# A minibinder against a DinB superfamily protein from Bacteroidota

Target sequence: MESFLKTWETSRKLYLKFLDAYTLDQLNTIPEGLSNNMIWQAGHVIVSQQKLMYTLSNLPINIPQEMVVKYQNGSRPDGNATQEEVDEIKALLLSTVEQFKHDWQSGKFTTFNEYQSQTGFHLATFQDAVTFNAFHEGIHYGMLMYLKKLV

Starting binder sequence: GPSPLERGMQRLRRILRRAAAKIRRALERLGGSAKGRRVIRRIIAKAVEKVVDLPEPDGDGNDEEDDDDEKLIQ

Modelled complex:
């Protein structure tokens, strides 16, 4: 857990640096041929972490349901995120890490619903979900590095 | 029937095969022209997005063929 938290907190700070480095117009740009944008990548990893760690553990998520609908897998941005929405996502990148640290220390993760992805990932335990989340946020960070070349 | 891992590998192979076929057709029709390069970059970008989406837990059914690239090649 300690090793994961160290790397995860660093990766979330890197996400935040990406959002700080680009204009609102760049963050909203859906490049030709693609379905989403840089702000969607950040919102998506926040939503996915909440589902993987909280929803699968029978716990309420720590983000608005509106954000889930807007950034969950299969969603598409409209290209019109406001600065206020971007600022909220920036805050959540760090606050969801701190909330998880608190909840982990408090022993809140007591049950887990097994999940099998259609592409071969088996999440049999909470620890599998934590490990998968690290991989998932890593691949979307790679997508951010690709997207920056197109804006 | 195929296992989840086998299904994931089949989807990956299909993504790559379709992108390669479109790139080959774009090169045959448009060569190294400015339009040809733009079309090939678009094909690659779509393939990258589909590959990034493969690990998603909710089983994104992104198998549907979109003919927009073929329109640009023709």

Every structure and every verdict on binding here comes from computation, not from experiment.

## The end of helix 2 and the following loop

Trial 1 makes D53N and G59Y in the starting binder, and predicted affinity rises sharply. Gly59, in the loop after helix 2, only grazes the target's Tyr115 and Gln118, whereas tyrosine supplies a ring that rests against target Thr119. Asp53 has no stable contact, and the neutral asparagine just brushes target Asn73. Nearby, binder Asp58 gains a hydrogen bond to Asn73, while binder Val52 and Pro55 lose some hydrophobic packing. The new ring is a plausible source of the gain, though neither mutation is tested alone. Both enter the running best.

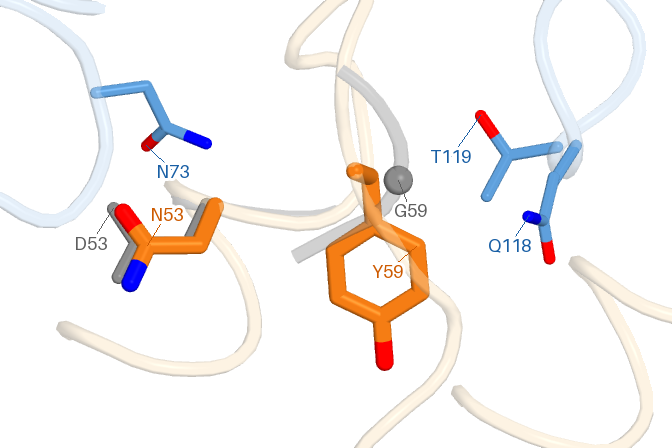
G59Y and D53N beside target Asn73, Gln118 and Thr119, with old side chains in gray, new ones in orange and target residues in blue. The close-ups each come from a single predicted structure, whose polar contacts are dashed; the text goes by what most predictions agree on, which may be fewer bonds.

Trial 2 adds R7Y and D58E, and the design ranks better. On helix 1, Tyr7 lies against the target's Gln118, which arginine hardly reached. In the loop, glutamate is one carbon longer than aspartate and forms a salt bridge with target Lys51. It stays against target Asn73, now hydrogen bonding to it through the backbone. Binder Leu54 loses its packing on target Thr119. Either new contact could explain the improvement, and both mutations are kept.

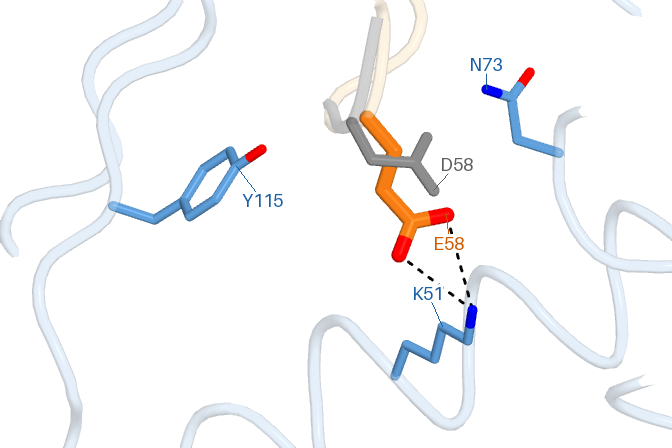
D58E with target Lys51, Asn73 and Tyr115.

In trial 3, P55F scores above the running best. Pro55, at the end of helix 2, touches the target's Phe121 and Ile139. Phenylalanine keeps both and also reaches target Phe135. As the only mutation, it earns the credit, probably because a large aromatic ring covers this hydrophobic patch more fully than proline can. Phe55 is carried forward.

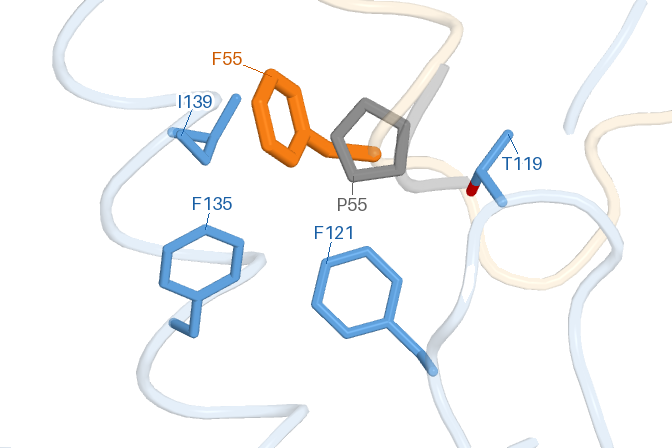
P55F among target Thr119, Phe121, Phe135 and Ile139.

Trial 4 pairs L54M with E58L, and the result ranks far worse. Met54 retains the backbone hydrogen bond to target Thr119 and adds packing there. Leu58 lies against the target's Lys51, Leu52 and Tyr115 but cannot form glutamate's salt bridge. Binder Tyr7 also leaves target Gln118, and binder Tyr59 shifts from Thr119 to Asn73. The new nonpolar contacts seem a poor exchange for the charge pair and the original tyrosine placements. Neither mutation is kept.

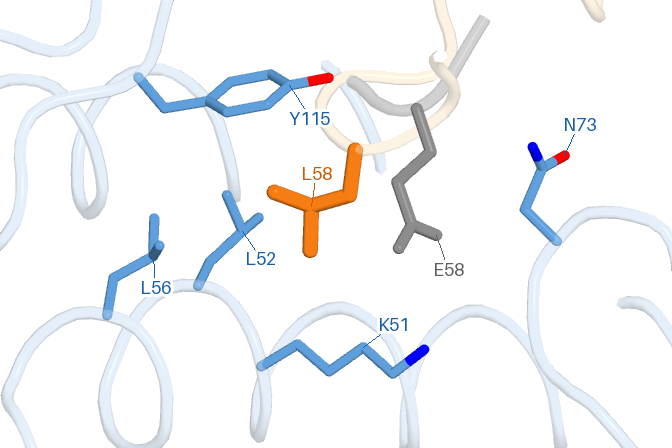
E58L near target Lys51, Leu52, Asn73 and Tyr115.

With G8N and V52I in trial 5, predicted affinity falls. Asn8, on helix 1, packs against target Thr119 and hydrogen bonds to its backbone, where glycine made only glancing contact. Ile52, on helix 2, meets target Ile139 just as valine does. Binder Pro4 and Glu56 pick up contacts, but Leu54 loses its backbone bond to Thr119, Tyr7 leaves target Gln118 and Glu58 stops packing on target Asn73. The added bulk may displace better contacts than it creates. The running best stands.

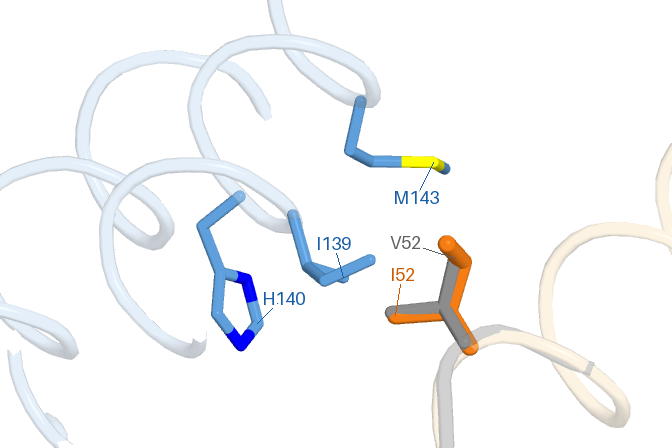
V52I beside target Ile139, His140 and Met143.

## The histidine cluster and the Glu32 edge

Trial 6, E56Y with P57R, is strongly disfavored by the calculation. In the running best, the binder's Glu56 hydrogen bonds to three target histidines, His44, His136 and His140, and lies against Asn73. Binder Pro57 sits on the target's Leu52 and Phe132 and makes a backbone hydrogen bond to Tyr115. The variant cannot be placed reliably on the target, so its contacts are unknown. A bulky ring is probably a poor substitute for a carboxylate among the histidines, and arginine brings charge to a hydrophobic spot. Both are discarded.

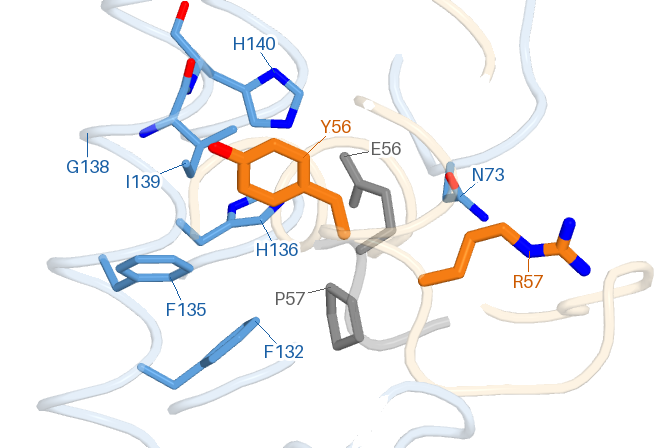
E56Y and P57R, with the variant laid onto the earlier design's pose, near target Asn73, Phe132, His136 and His140.

Trial 7 combines R42E with P57Q and ranks much lower than the running best. On helix 2, Arg42 lies against the target's Glu32, so glutamate there brings two negative charges together. The neighboring binder Arg38 also loses its salt bridge and packing with Glu32. In the loop, Gln57 keeps the target Leu52 contact and the backbone bond to Tyr115, but trades packing on Phe132 for packing on Tyr115. Charge repulsion and the loss of proline's rigidity could both contribute. The pair is dropped.

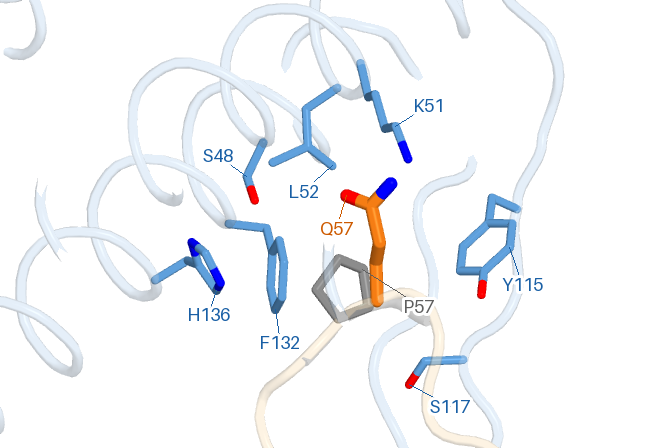
P57Q with target Leu52, Tyr115, Phe132 and His136.

P4M and E56Q, in trial 8, score below the running best. Met4, at the start of helix 1, extends proline's contact with target Gln116 to Gln118. Gln56 still hydrogen bonds to all three target histidines but no longer packs on His44 or His136, and binder Glu58 loses its packing on target Asn73. Small packing gains at binder Val48 and Leu54 do not compensate. A neutral amide may make weaker bonds here than a carboxylate, although Met4 could share the blame. Neither is retained.

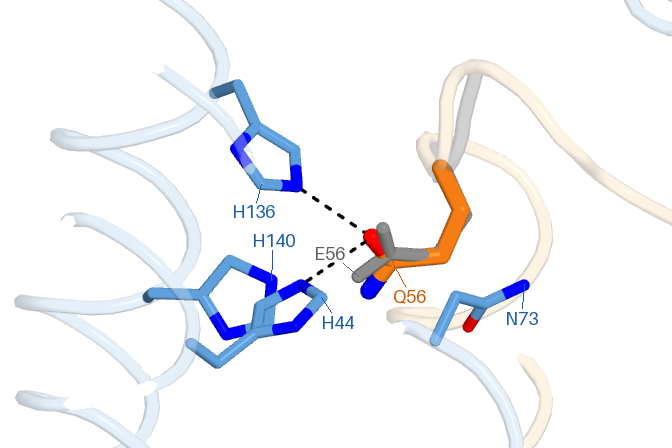
E56Q facing target His44, Asn73, His136 and His140.

Trial 9 tests R42V alone, and predicted affinity is essentially unchanged. Valine rests on target Glu32 as arginine does. Binder Arg38 loses its packing there but keeps the salt bridge, while Ala45 gains a backbone hydrogen bond to target Tyr146 and Val48 reaches target Met143. Position 42 therefore seems not to need a positive charge. If it contributes to the loss in trial 7, the likelier cause is the added negative charge. The running best keeps Arg42.

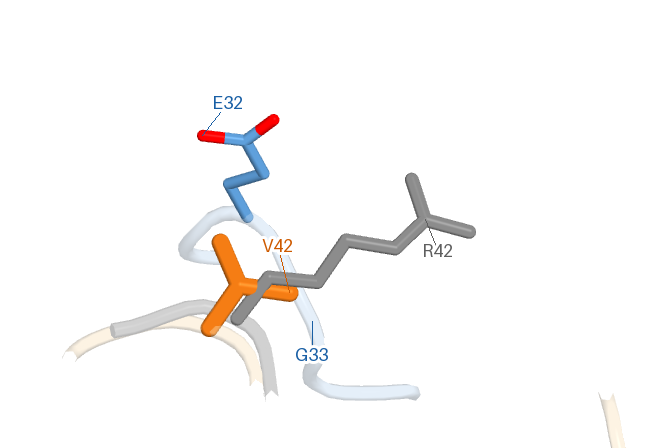
R42V next to target Glu32 and Gly33.

In trial 10, E56R and Y59P together rank far worse. The calculation finds no trustworthy binding arrangement for this variant. Arginine puts a long, positive side chain where glutamate bonds to the target's histidines. Proline removes the ring that rests on target Thr119 and restricts the loop's backbone. Either could upset the fit, and neither is carried forward.

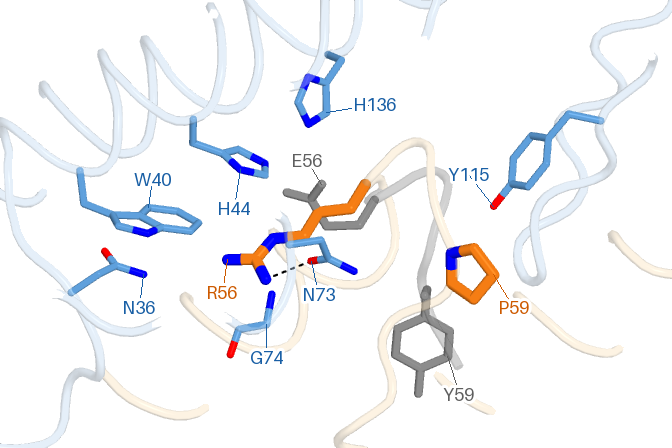
E56R and Y59P with target His44, Asn73, Tyr115 and His136.

Trial 11 brings I44V and E56K, and predicted affinity falls steeply. On binder helix 2, isoleucine and valine alike only skim target Tyr146. Lys56 packs on and hydrogen bonds to target Asn73, but all the bonds to His44, His136 and His140 disappear. Since little changes at binder position 44, the lysine is the likely cause: it cannot accept hydrogen bonds as glutamate does. The running best stays as it is.

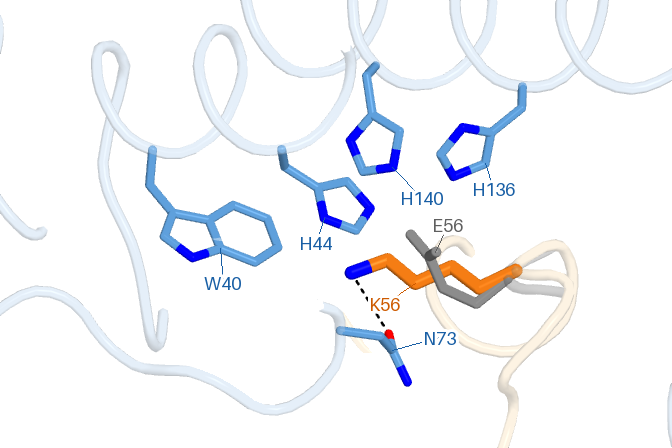
E56K near target His44, Asn73, His136 and His140.

## Around target Gln118 and Thr119

Trial 12, P4S with Y59G, ranks lower. Ser4 loses proline's packing on target Gln116 and makes only faint contacts from there to Gly120. Returning binder position 59 to glycine gives up the packing on target Thr119. Binder Tyr7 and Glu58 also lose their packing on target Gln118 and Asn73, respectively. The result fits a useful role for Tyr59, though it does not separate that from the role of Pro4. Both original residues stay.

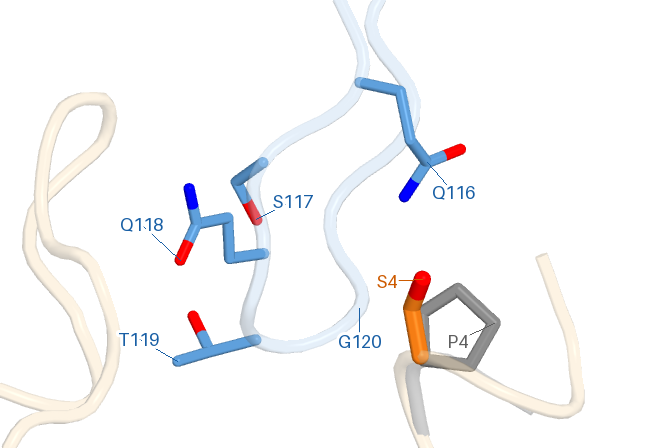
P4S alongside the target stretch from Gln116 to Gly120.

The calculation disfavors Y59R and D60H in trial 13. Arg59 leaves target Thr119 to pack on and hydrogen bond with Gln118. His60 bonds to target Asn73 and lies against it and Gly74, whereas aspartate was scarcely involved. Despite these and a few other gains, the binder loses Tyr7's packing on Gln118, Leu54's backbone bond to Thr119 and Glu58's salt bridge to target Lys51. The loop appears to rearrange at the expense of more useful contacts, so the pair is not kept.

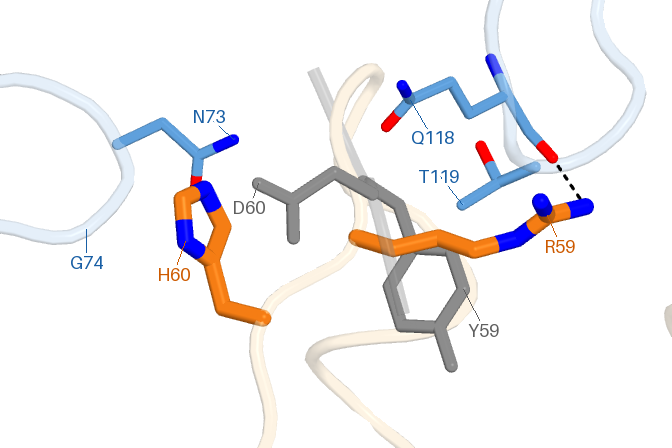
Y59R and D60H with target Asn73, Gly74, Gln118 and Thr119.

Trial 14 makes D60N, which scores about level with the running best. Both side chains merely graze target Gln118, and no other contact changes. The negative charge at this loop position seems to matter little. Asp60 stays.

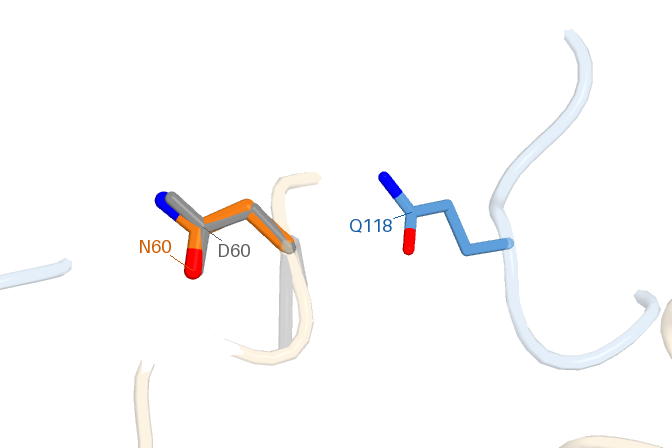
D60N near target Gln118.

## The middle of helix 2

I44L, in trial 15, ranks about the same as the running best. Leucine, like isoleucine, sits at the fringe of the interface with only slight contact to target Tyr146. Changing the branching of such a peripheral side chain probably alters little that the target meets. Ile44 is retained.

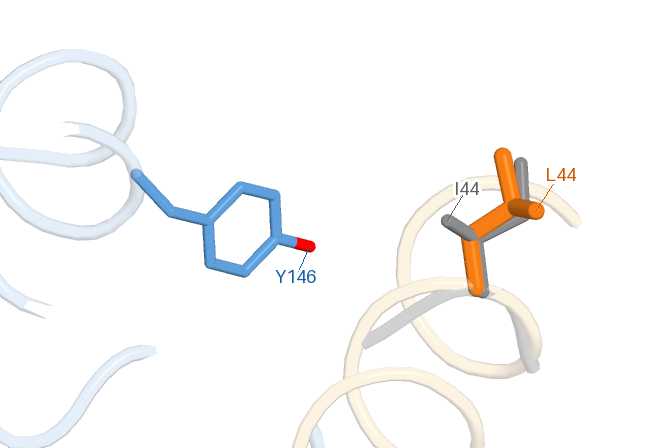
I44L near target Tyr146.

Trial 16 introduces A45L and E49L, and the design scores far below the running best. Ala45 fits closely against the target's Gly33 and Leu34, while leucine keeps Leu34, leaves Gly33 and reaches Tyr146 and Leu150. Glu49 hydrogen bonds to both the side chain and the backbone of target Ser35. Leu49 can do neither, and lies on target Leu34 and Met143. Binder Arg38 also loses its salt bridge to target Glu32. Extra hydrophobic contact apparently fails to replace these polar anchors, and the larger residue at 45 may push the helix off this target loop. Neither mutation is adopted.

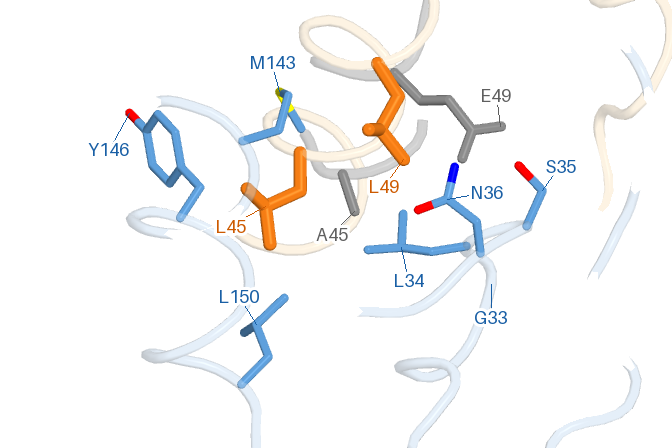
A45L and E49L with target Gly33, Leu34, Ser35, Met143, Tyr146 and Leu150.

## What this target wants from a binder

The best design overall comes from trial 3 and carries R7Y, D53N, P55F, D58E and G59Y. It ranks far better than the starting binder, and its interface is predicted with confidence.

Final binder sequence: GPSPLEYGMQRLRRILRRAAAKIRRALERLGGSAKGRRVIRRIIAKAVEKVVNLFEPEYDGNDEEDDDDEKLIQ

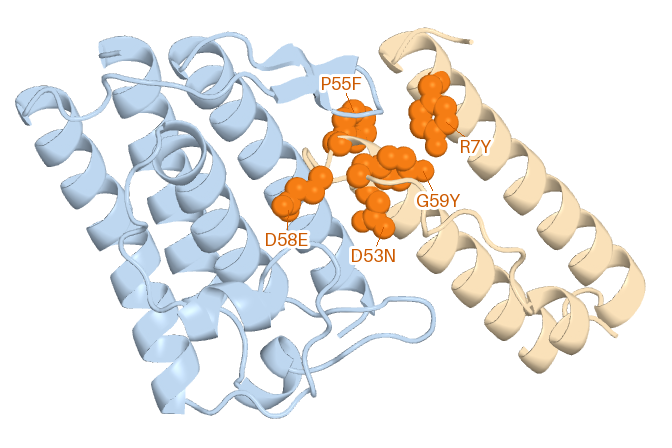
The whole final complex, with the target in pale blue, the binder in pale orange and the side chains that differ from the start as orange spheres.

The predictions favor a binder centered on the end of helix 2 and the following loop. Position 56 is best served by glutamate, facing target His44, His136 and His140. Every variant that replaces it ranks lower, with the glutamine variant losing least, though each also carries a second mutation. The clearest single gain is an aromatic ring at 55, against target Phe121, Phe135 and Ile139. Designs also fare best with proline at 57 on target Leu52 and Phe132, glutamate at 58 reaching Lys51, and tyrosines at 7 and 59 on Gln118 and Thr119. The evidence for these comes from paired mutations.

Along helix 2, the favored arrangement has Arg38 paired with target Glu32, a small residue at 45 beside Gly33, and Glu49 bonded to Ser35. Binder positions 42, 44 and 60 tolerate valine, leucine and asparagine, respectively, without gain.

The predictions argue against positive or bulky residues at 56, a negative charge next to target Glu32, and leucine in place of the glutamates at 49 and 58. They also caution against new contacts that displace existing ones around target Lys51, Gln118 and Thr119.